Single edits to a minibinder against a thioesterase superfamily protein

The target is a thioesterase superfamily protein from a mine drainage metagenome. The site comprises a strand near its N-terminus, neighbouring helices and their adjoining loops. All structures and binding effects described here are computed, and none is measured.

Target sequence: MAAPIAPEPTAPWPTHRRFYIEYRYLDVLEHLNHAAYFGFMETLRCEYYLPLLSNSPPHLHPSQLDIIIAEASCRYFAPVLYGEEILGEVTVARPLGRTSFVLLYRFSRKGGKEVVARGRSVVVCYDYAKGEKKAIPEDRRRAMERHAVDPASEGW

Starting binder, 76 residues: MTPLERYVREFAERTFGVRVLAGEVEEDEDADDDDRNDDGDPLVYAWVNLTVEDPNGRVDERSLPFAVADPEFLEQ

Computed backbone of the complex, before any changes:
């Protein structure tokens, strides 16, 4: 029996979720406000990074958060309207730095076939008790390297 | 339900404020047997696909990466 025709393989990203475009996110032209994407990026960053802190307490405690954002940017390719649903995805860019890593974000509709925005953030591992940068913990580095993609393939 | 599956579901519900309706946990079999956390525990890597209900009653599918270093979850 011949194998069924499978969808073309995609390079899966480790974290995805849907965002429903609610009225509060709209600008005066009733388009998704460009600034709202930074909130979506924050949500994706948390959903990516927090599960990698294995054995963390069920509630986030500030003393356990070991990252700070140094930069964030977003590029917009199409307007998005009230009532639309977009797929948000996040992964890490290769290579990772010693104390920092870059997250790449992809926002799409039509089942991932139409990219409407791409984001990027520079994340720095940070020791809040000492107020200084720290090296990416080895367990985090290894976990993230399993998902890393070439930023050039994503327009960065 | 394995201990890893229970951990993942409970983590998602507490951390993200969702109710887990269904889910699959795929352990990453390419893991280096020498990967360990700072305490020396072996790490288990998993990609997790969950069907969740958010506080507004909307159903969504989420994908999450996990790295787990709990001896209870490492016993198969």
């Amino acid at each position: 029996m011949a194998a069924p025709i499978a969808p073309e393989p995609t390079a899966p990203w480790p974290t995805h979720r849907r965002f429903y475009i609610e009225y509060r996110y709209l600008d005066v032209l009733e388009h998704l406000n460009h600034a709202a994407y930074f909130g979506f990026m924050e949500t994706l960053r948390c959903e990516y990074y927090l599960p990698l802190l294995s054995n963390s307490p069920p509630h986030l405690h500030p003393s356990q958060l070991d990252i700070i954002i140094a930069e964030a940017s977003c590029r917009y390719f199409a307007p998005v309207l009230y009532g639309e649903e977009i797929l948000g995805e996040v992964t890490v860019a290769r290579p990772l730095g010693r104390t920092s890593f870059v997250l790449l974000y992809r926002f799409s509709r039509k089942g991932g076939k139409e990219v409407v925005a791409r984001g990027r953030s520079v994340v720095v591992c940070y020791d809040y008790a000492k107020g200084e940068k720290k090296a990416i913990p080895e367990d985090r580095r290894r976990a993230m390297e399993r998902h890393a993609v070439d930023p050039a393939s994503e327009g960065w | 339900m394995t201990p890893l599956e229970r951990y993942v579901r409970e983590f998602a519900e507490r951390t993200f404020g969702v109710r887990v309706l269904a889910g699959e946990v795929e352990e990453d079999e390419d893991a280096d047997d020498d990967d360990r956390n700072d305490d020396g525990d072996p790490l288990v890597y998993a990609w997790v696909n969950l069907t969740v209900e958010d506080p507004n009653g909307r159903v969504d599918e989420r994908s999450l990466p996990f790295a787990v270093a709990d001896p209870e979850f490492l016993e198969q």

Each step makes one edit to the baseline, the best binder so far, and only an improvement is carried forward.

Step 1 is Arg62Trp, in the binder's third strand, where arginine forms a salt bridge with target Glu47 and lies against Arg17 despite their like charges. If tested, it should come out far behind the baseline. No reliable binding pose emerges, perhaps because the charge is lost or the indole fits poorly.

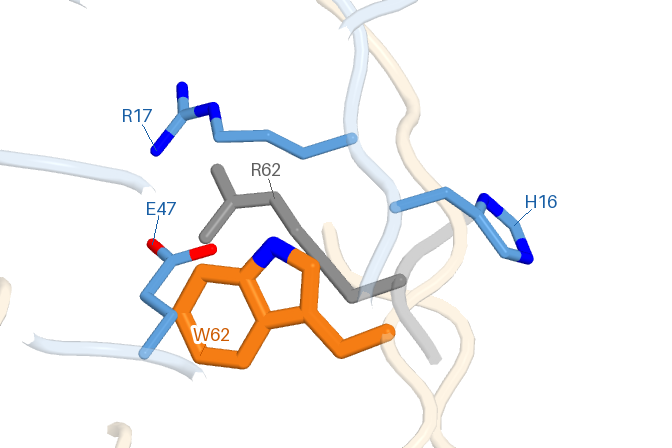
Arg62Trp overlaid on the baseline pose, with the old side chain gray, the new one orange and target His16, Arg17 and Glu47 blue. Throughout, dashed lines are the polar contacts of just the one model drawn; the text goes by what most predictions agree on, which may be fewer bonds.

Step 2, Thr15Asn, changes a first-helix residue that grazes target Leu50 and Pro58. The binder bearing it is predicted to perform like the baseline. Asparagine hydrogen-bonds to the target backbone at Pro58 and Leu60 and rests against Leu60. These bonds may only repay the cost of desolvating the amide.

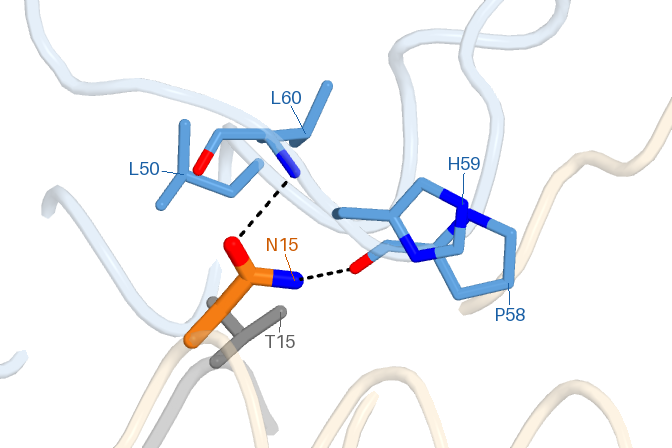
Thr15Asn with target Leu50, Pro58, His59 and Leu60.

Step 3, Thr15Val, replaces the same lightly engaged threonine. The variant is annotated as affinity-preserving in the prediction. Valine only brushes target Leu50 and Leu60, and the threonine hydroxyl appears dispensable.

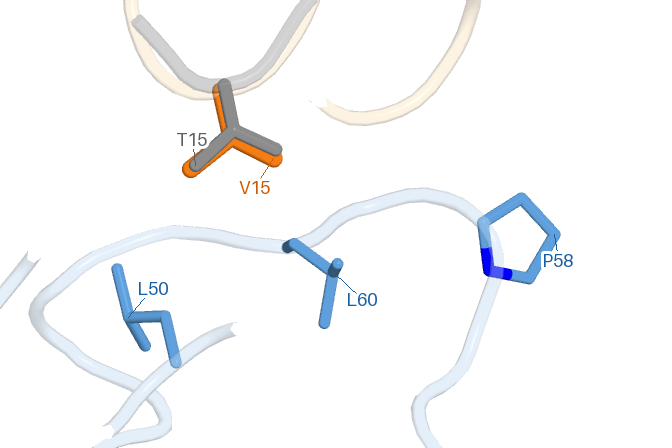
Thr15Val with target Leu50, Pro58 and Leu60.

Step 4 is Leu64Met, in the third strand, where leucine lies against target Glu47 and shares a backbone hydrogen bond with Pro14. Under this edit, the interface is expected to become stronger, and Met64 joins the baseline. The backbone bond persists while the side chain now meets target Pro51, plausibly a better partner for a flexible nonpolar group than glutamate.

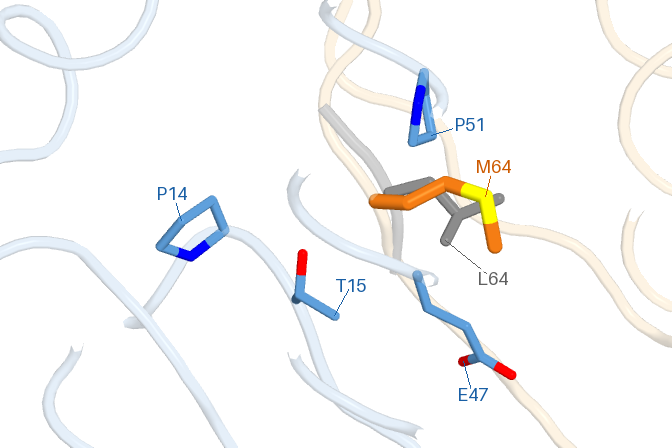
Leu64Met with target Pro14, Glu47 and Pro51.

Step 5, Phe11Val, alters a first-helix residue that covers target Leu50, Pro51 and Pro58. In a test, it should fall behind the baseline. Valine touches only target Leu60 and is probably too short to span this hydrophobic patch.

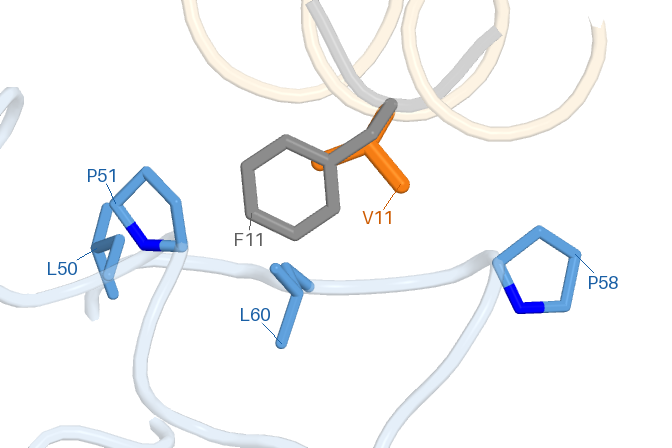
Phe11Val with target Leu50, Pro51, Pro58 and Leu60.

Step 6, Asn37Tyr, changes a loop residue resting against target Asp139. This binder is predicted to underperform the baseline by a wide margin. Tyrosine keeps that contact and adds packing and a hydrogen bond with target Asn55, while binder Trp47 leaves target Pro12. The contacts do not explain so large a drop.

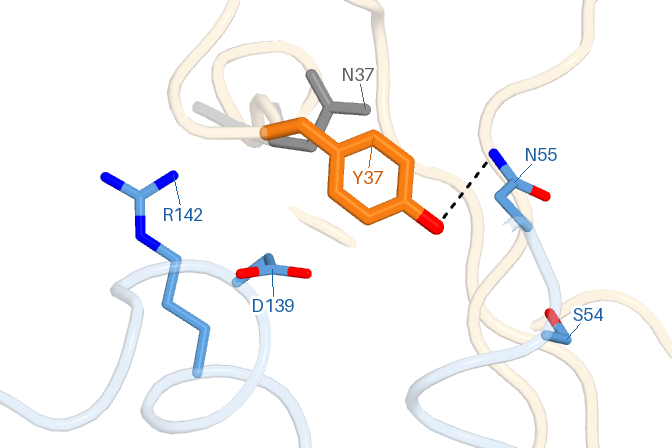
Asn37Tyr with target Asn55 and Asp139.

Step 7 is Ser63Thr, in the third strand, where serine hydrogen-bonds to the backbone of target Pro14, pairs backbones with His16 and leans on that residue. The prediction classes it as affinity-preserving. Threonine retains these contacts and adds hydrogen bonding to His16, and binder Ala69 reaches target Ser54. The additions seem to matter little once the strands are paired.

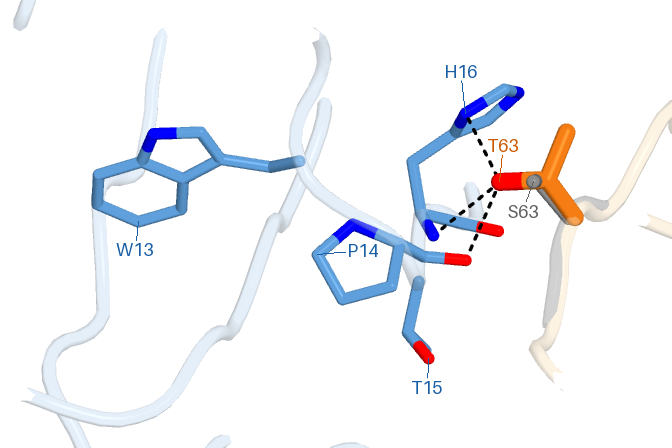
Ser63Thr with target Pro14 and His16.

Step 8, Val68Arg, replaces a third-strand valine in slight contact with target Asn55. With this edit, the modelled interface becomes much weaker. The binder sits differently, and arginine finds no lasting partner on the target. A long, charged side chain may be incompatible with the earlier arrangement.

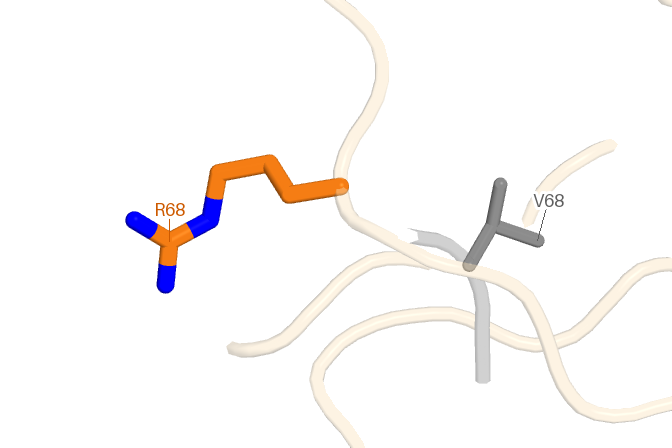
Val68Arg, with the baseline binder overlaid on the variant's pose and no target residue near enough to draw.

Step 9, Arg62Glu, reverses the charge beside target Arg17 and Glu47. If tested, it should trail the baseline by a large margin. The binder cannot be placed with confidence. Glutamate could in principle pair with Arg17, but repulsion from Glu47 in place of a salt bridge likely outweighs that.

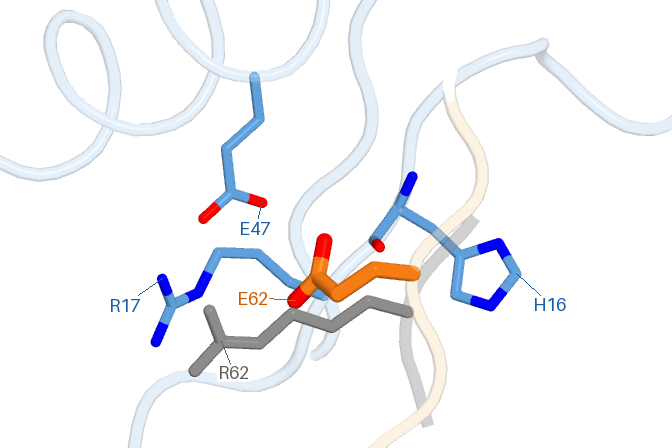
Arg62Glu on the baseline pose, with target Arg17 and Glu47.

Step 10, Arg62Ser, puts a small polar residue in place of the same partner of target Glu47. The binder bearing it is predicted to perform far below the baseline. Its pose is uncertain, which suggests that avoiding bulk and repulsion is insufficient without the arginine's own interactions.

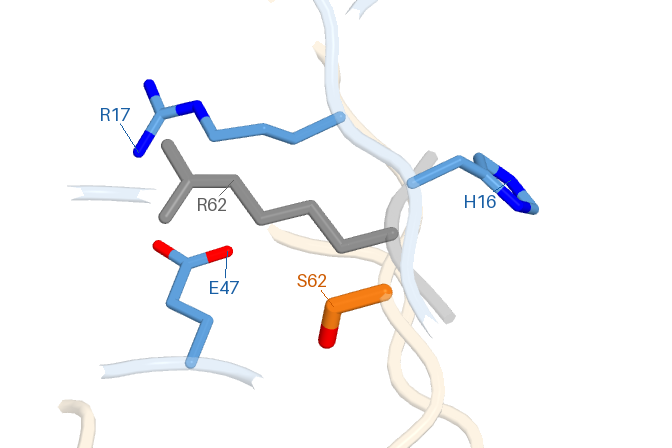
Arg62Ser on the baseline pose, with target Arg17 and Glu47.

Step 11 is Tyr45Gln, in the second strand, where tyrosine lies across target Ala143 and Arg146. The computed annotation is strongly affinity-lowering. No dependable complex results, possibly because glutamine lacks a broad face to set against this target helix.

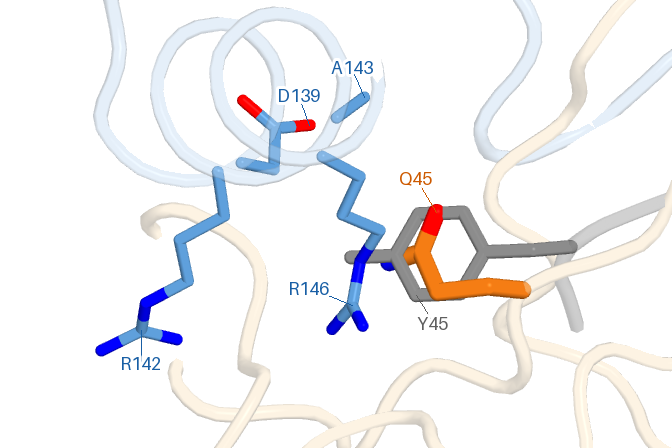
Tyr45Gln with target Ala143 and Arg146.

Step 12, Ser63Met, returns to the serine bonded to target Pro14 and His16. Under this edit, the interface is expected to be neither stronger nor weaker. Methionine gives up the hydrogen bond to Pro14 but contacts both residues and keeps the backbone pairing with His16. That pairing, shared by serine, threonine and methionine, is probably what counts.

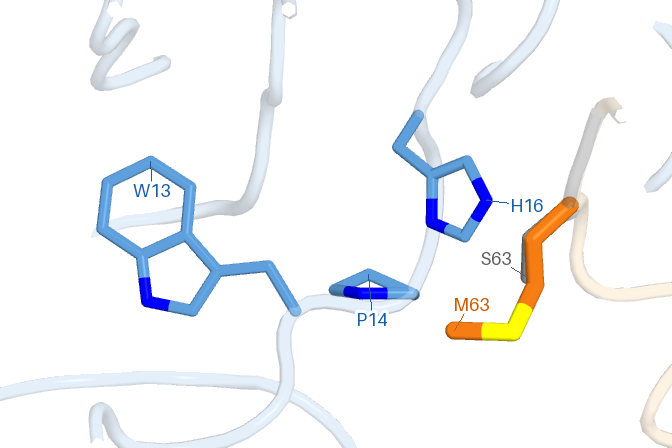
Ser63Met with target Trp13, Pro14 and His16.

Step 13, Phe66Met, changes a third-strand residue that sits on target Pro51. If tested, it should come out level with the baseline. Methionine meets the same proline, so nonpolar cover appears sufficient without a ring, even though some packing elsewhere is lost.

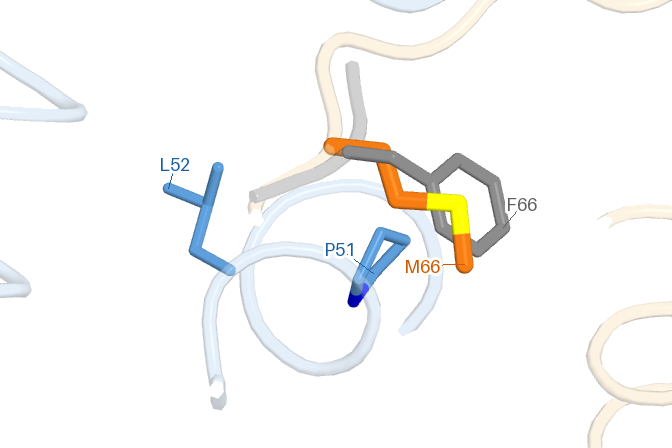
Phe66Met with target Pro51 and Leu52.

Step 14, Arg62Leu, makes the residue against target Arg17 and Glu47 aliphatic. This binder is predicted to underperform the baseline severely, and no trustworthy pose is found. Since aromatic, acidic, small and aliphatic replacements fare alike, the lost salt bridge to Glu47 is the likeliest common cause.

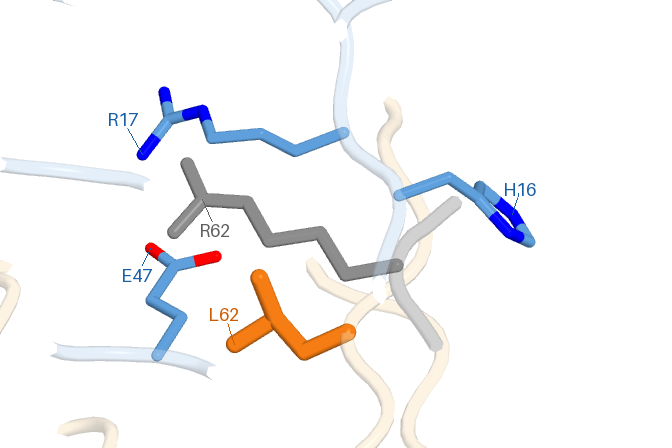
Arg62Leu on the baseline pose, with target Arg17 and Glu47.

Step 15, Tyr45Met, exchanges the ring on target Ala143 and Arg146 for a flexible nonpolar chain. The prediction marks the variant as sharply affinity-lowering. Its placement is unresolved, as with glutamine, suggesting that the ring's shape matters, whether for the contact or for the binder's own fold.

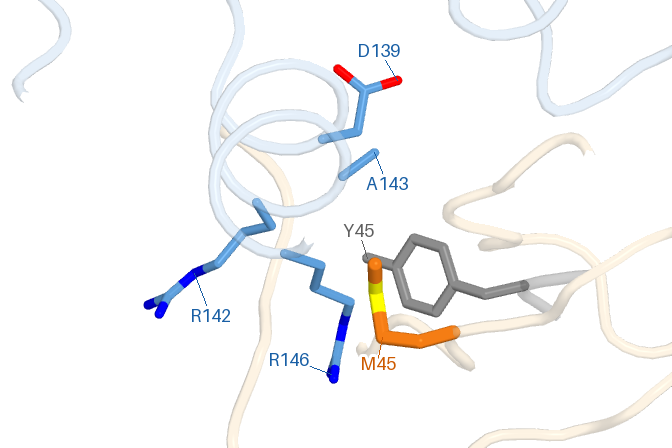
Tyr45Met with target Ala143 and Arg146.

Step 16, Asp28Leu, replaces a loop aspartate that lies against target Arg146 in a salt bridge. Under this edit, the modelled interface keeps about the same strength. Leucine makes no persistent target contact, but binder Glu29 takes over the bridge, which probably compensates.

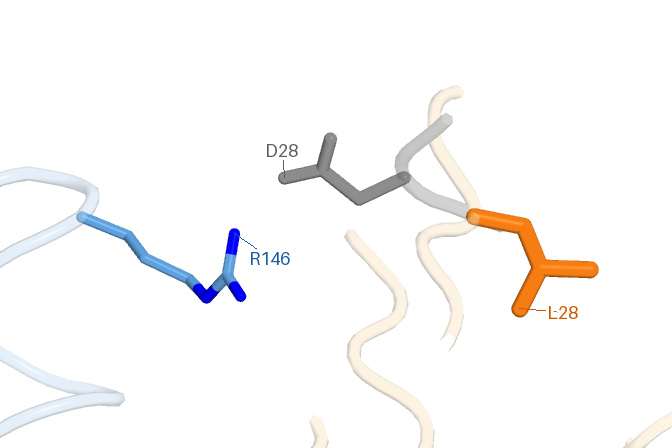
Asp28Leu with target Arg146.

Step 17 is Arg58Tyr, in the third strand, where arginine rests on target Tyr20 and forms a salt bridge with Glu22. In a test, it should match the baseline. Tyrosine keeps the Tyr20 contact without the bridge, implying that packing can suffice here.

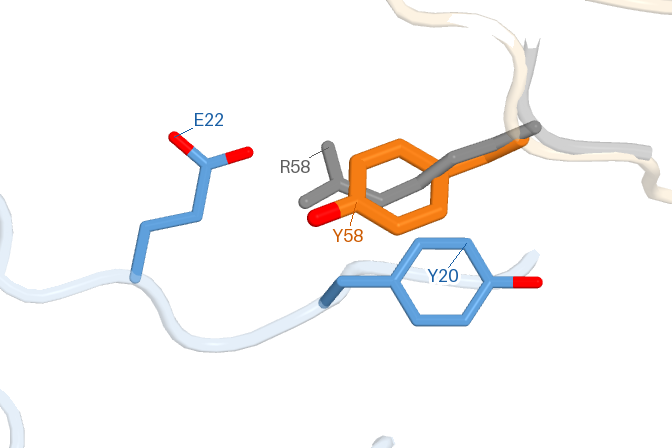
Arg58Tyr with target Tyr20 and Glu22.

Step 18, Phe73Ala, changes a second-helix residue with no stable target contact. The binder bearing it is predicted to outperform the baseline, and Ala73 is carried forward. Alanine also stays off the target, while binder Ala69 gains contact with target Ser54. That contact brings no benefit with Ser63Thr, so the improvement lacks a clear explanation.

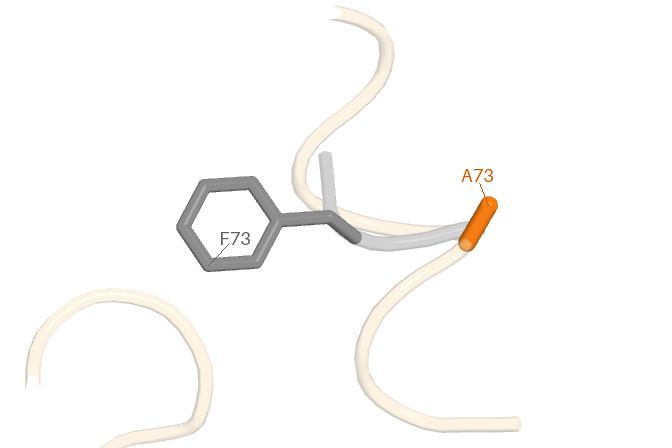
Phe73Ala, with no target residue near enough to draw.

Step 19, Arg58Ser, revisits the arginine beside target Tyr20 and Glu22. The variant is computed to be affinity-lowering. Serine holds neither partner, and binder Asp60 leaves target Arg18 for a salt bridge with Arg17. Given that tyrosine is tolerated, the loss of packing against Tyr20 is the more likely cause than charge alone.

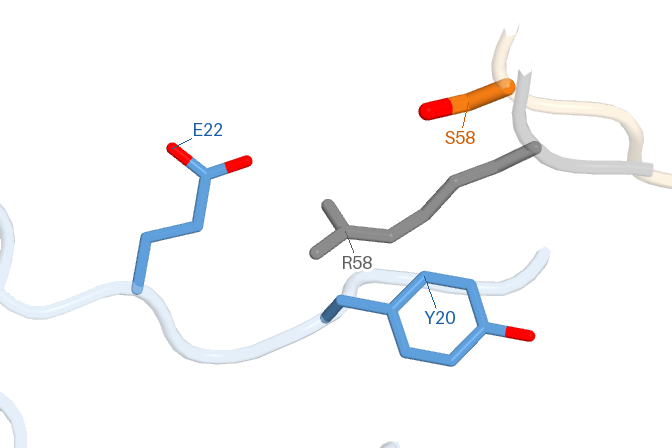
Arg58Ser with target Tyr20 and Glu22.

The best design is Leu64Met/Phe73Ala, which has a confidently modelled interface and is predicted to bind far better than the starting binder.

Final sequence: MTPLERYVREFAERTFGVRVLAGEVEEDEDADDDDRNDDGDPLVYAWVNLTVEDPNGRVDERSMPFAVADPEALEQ

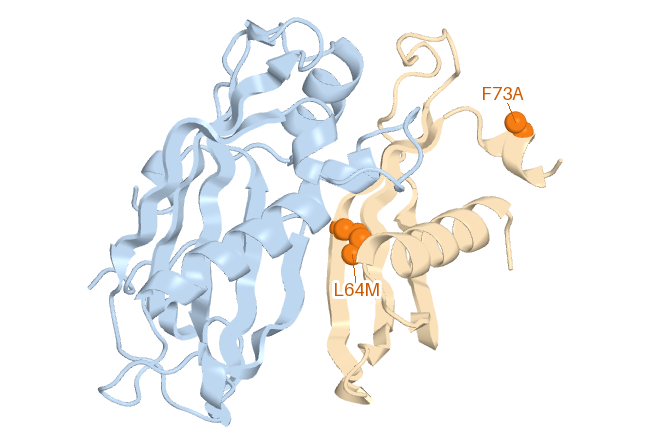
The final complex, with the target pale blue, the binder pale orange and the Leu64Met/Phe73Ala side chains as orange spheres.

The predictions favor a binder whose third strand pairs with the target backbone at Pro14 and His16, anchored by arginine at binder position 62 opposite target Glu47 and tyrosine at 45 against target Ala143 and Arg146. The patch around target Pro51 is best served by sizeable nonpolar side chains: phenylalanine at binder position 11, methionine at 64, and either at 66. Position 58 appears to need enough reach to cover target Tyr20, and alanine is preferred to phenylalanine at 73, off the interface. Binder positions 15, 28 and 63 tolerate the replacements tried. The predictions argue against replacing binder Arg62 or Tyr45, shrinking residues 11 or 58, and introducing tyrosine at 37 or arginine at 68.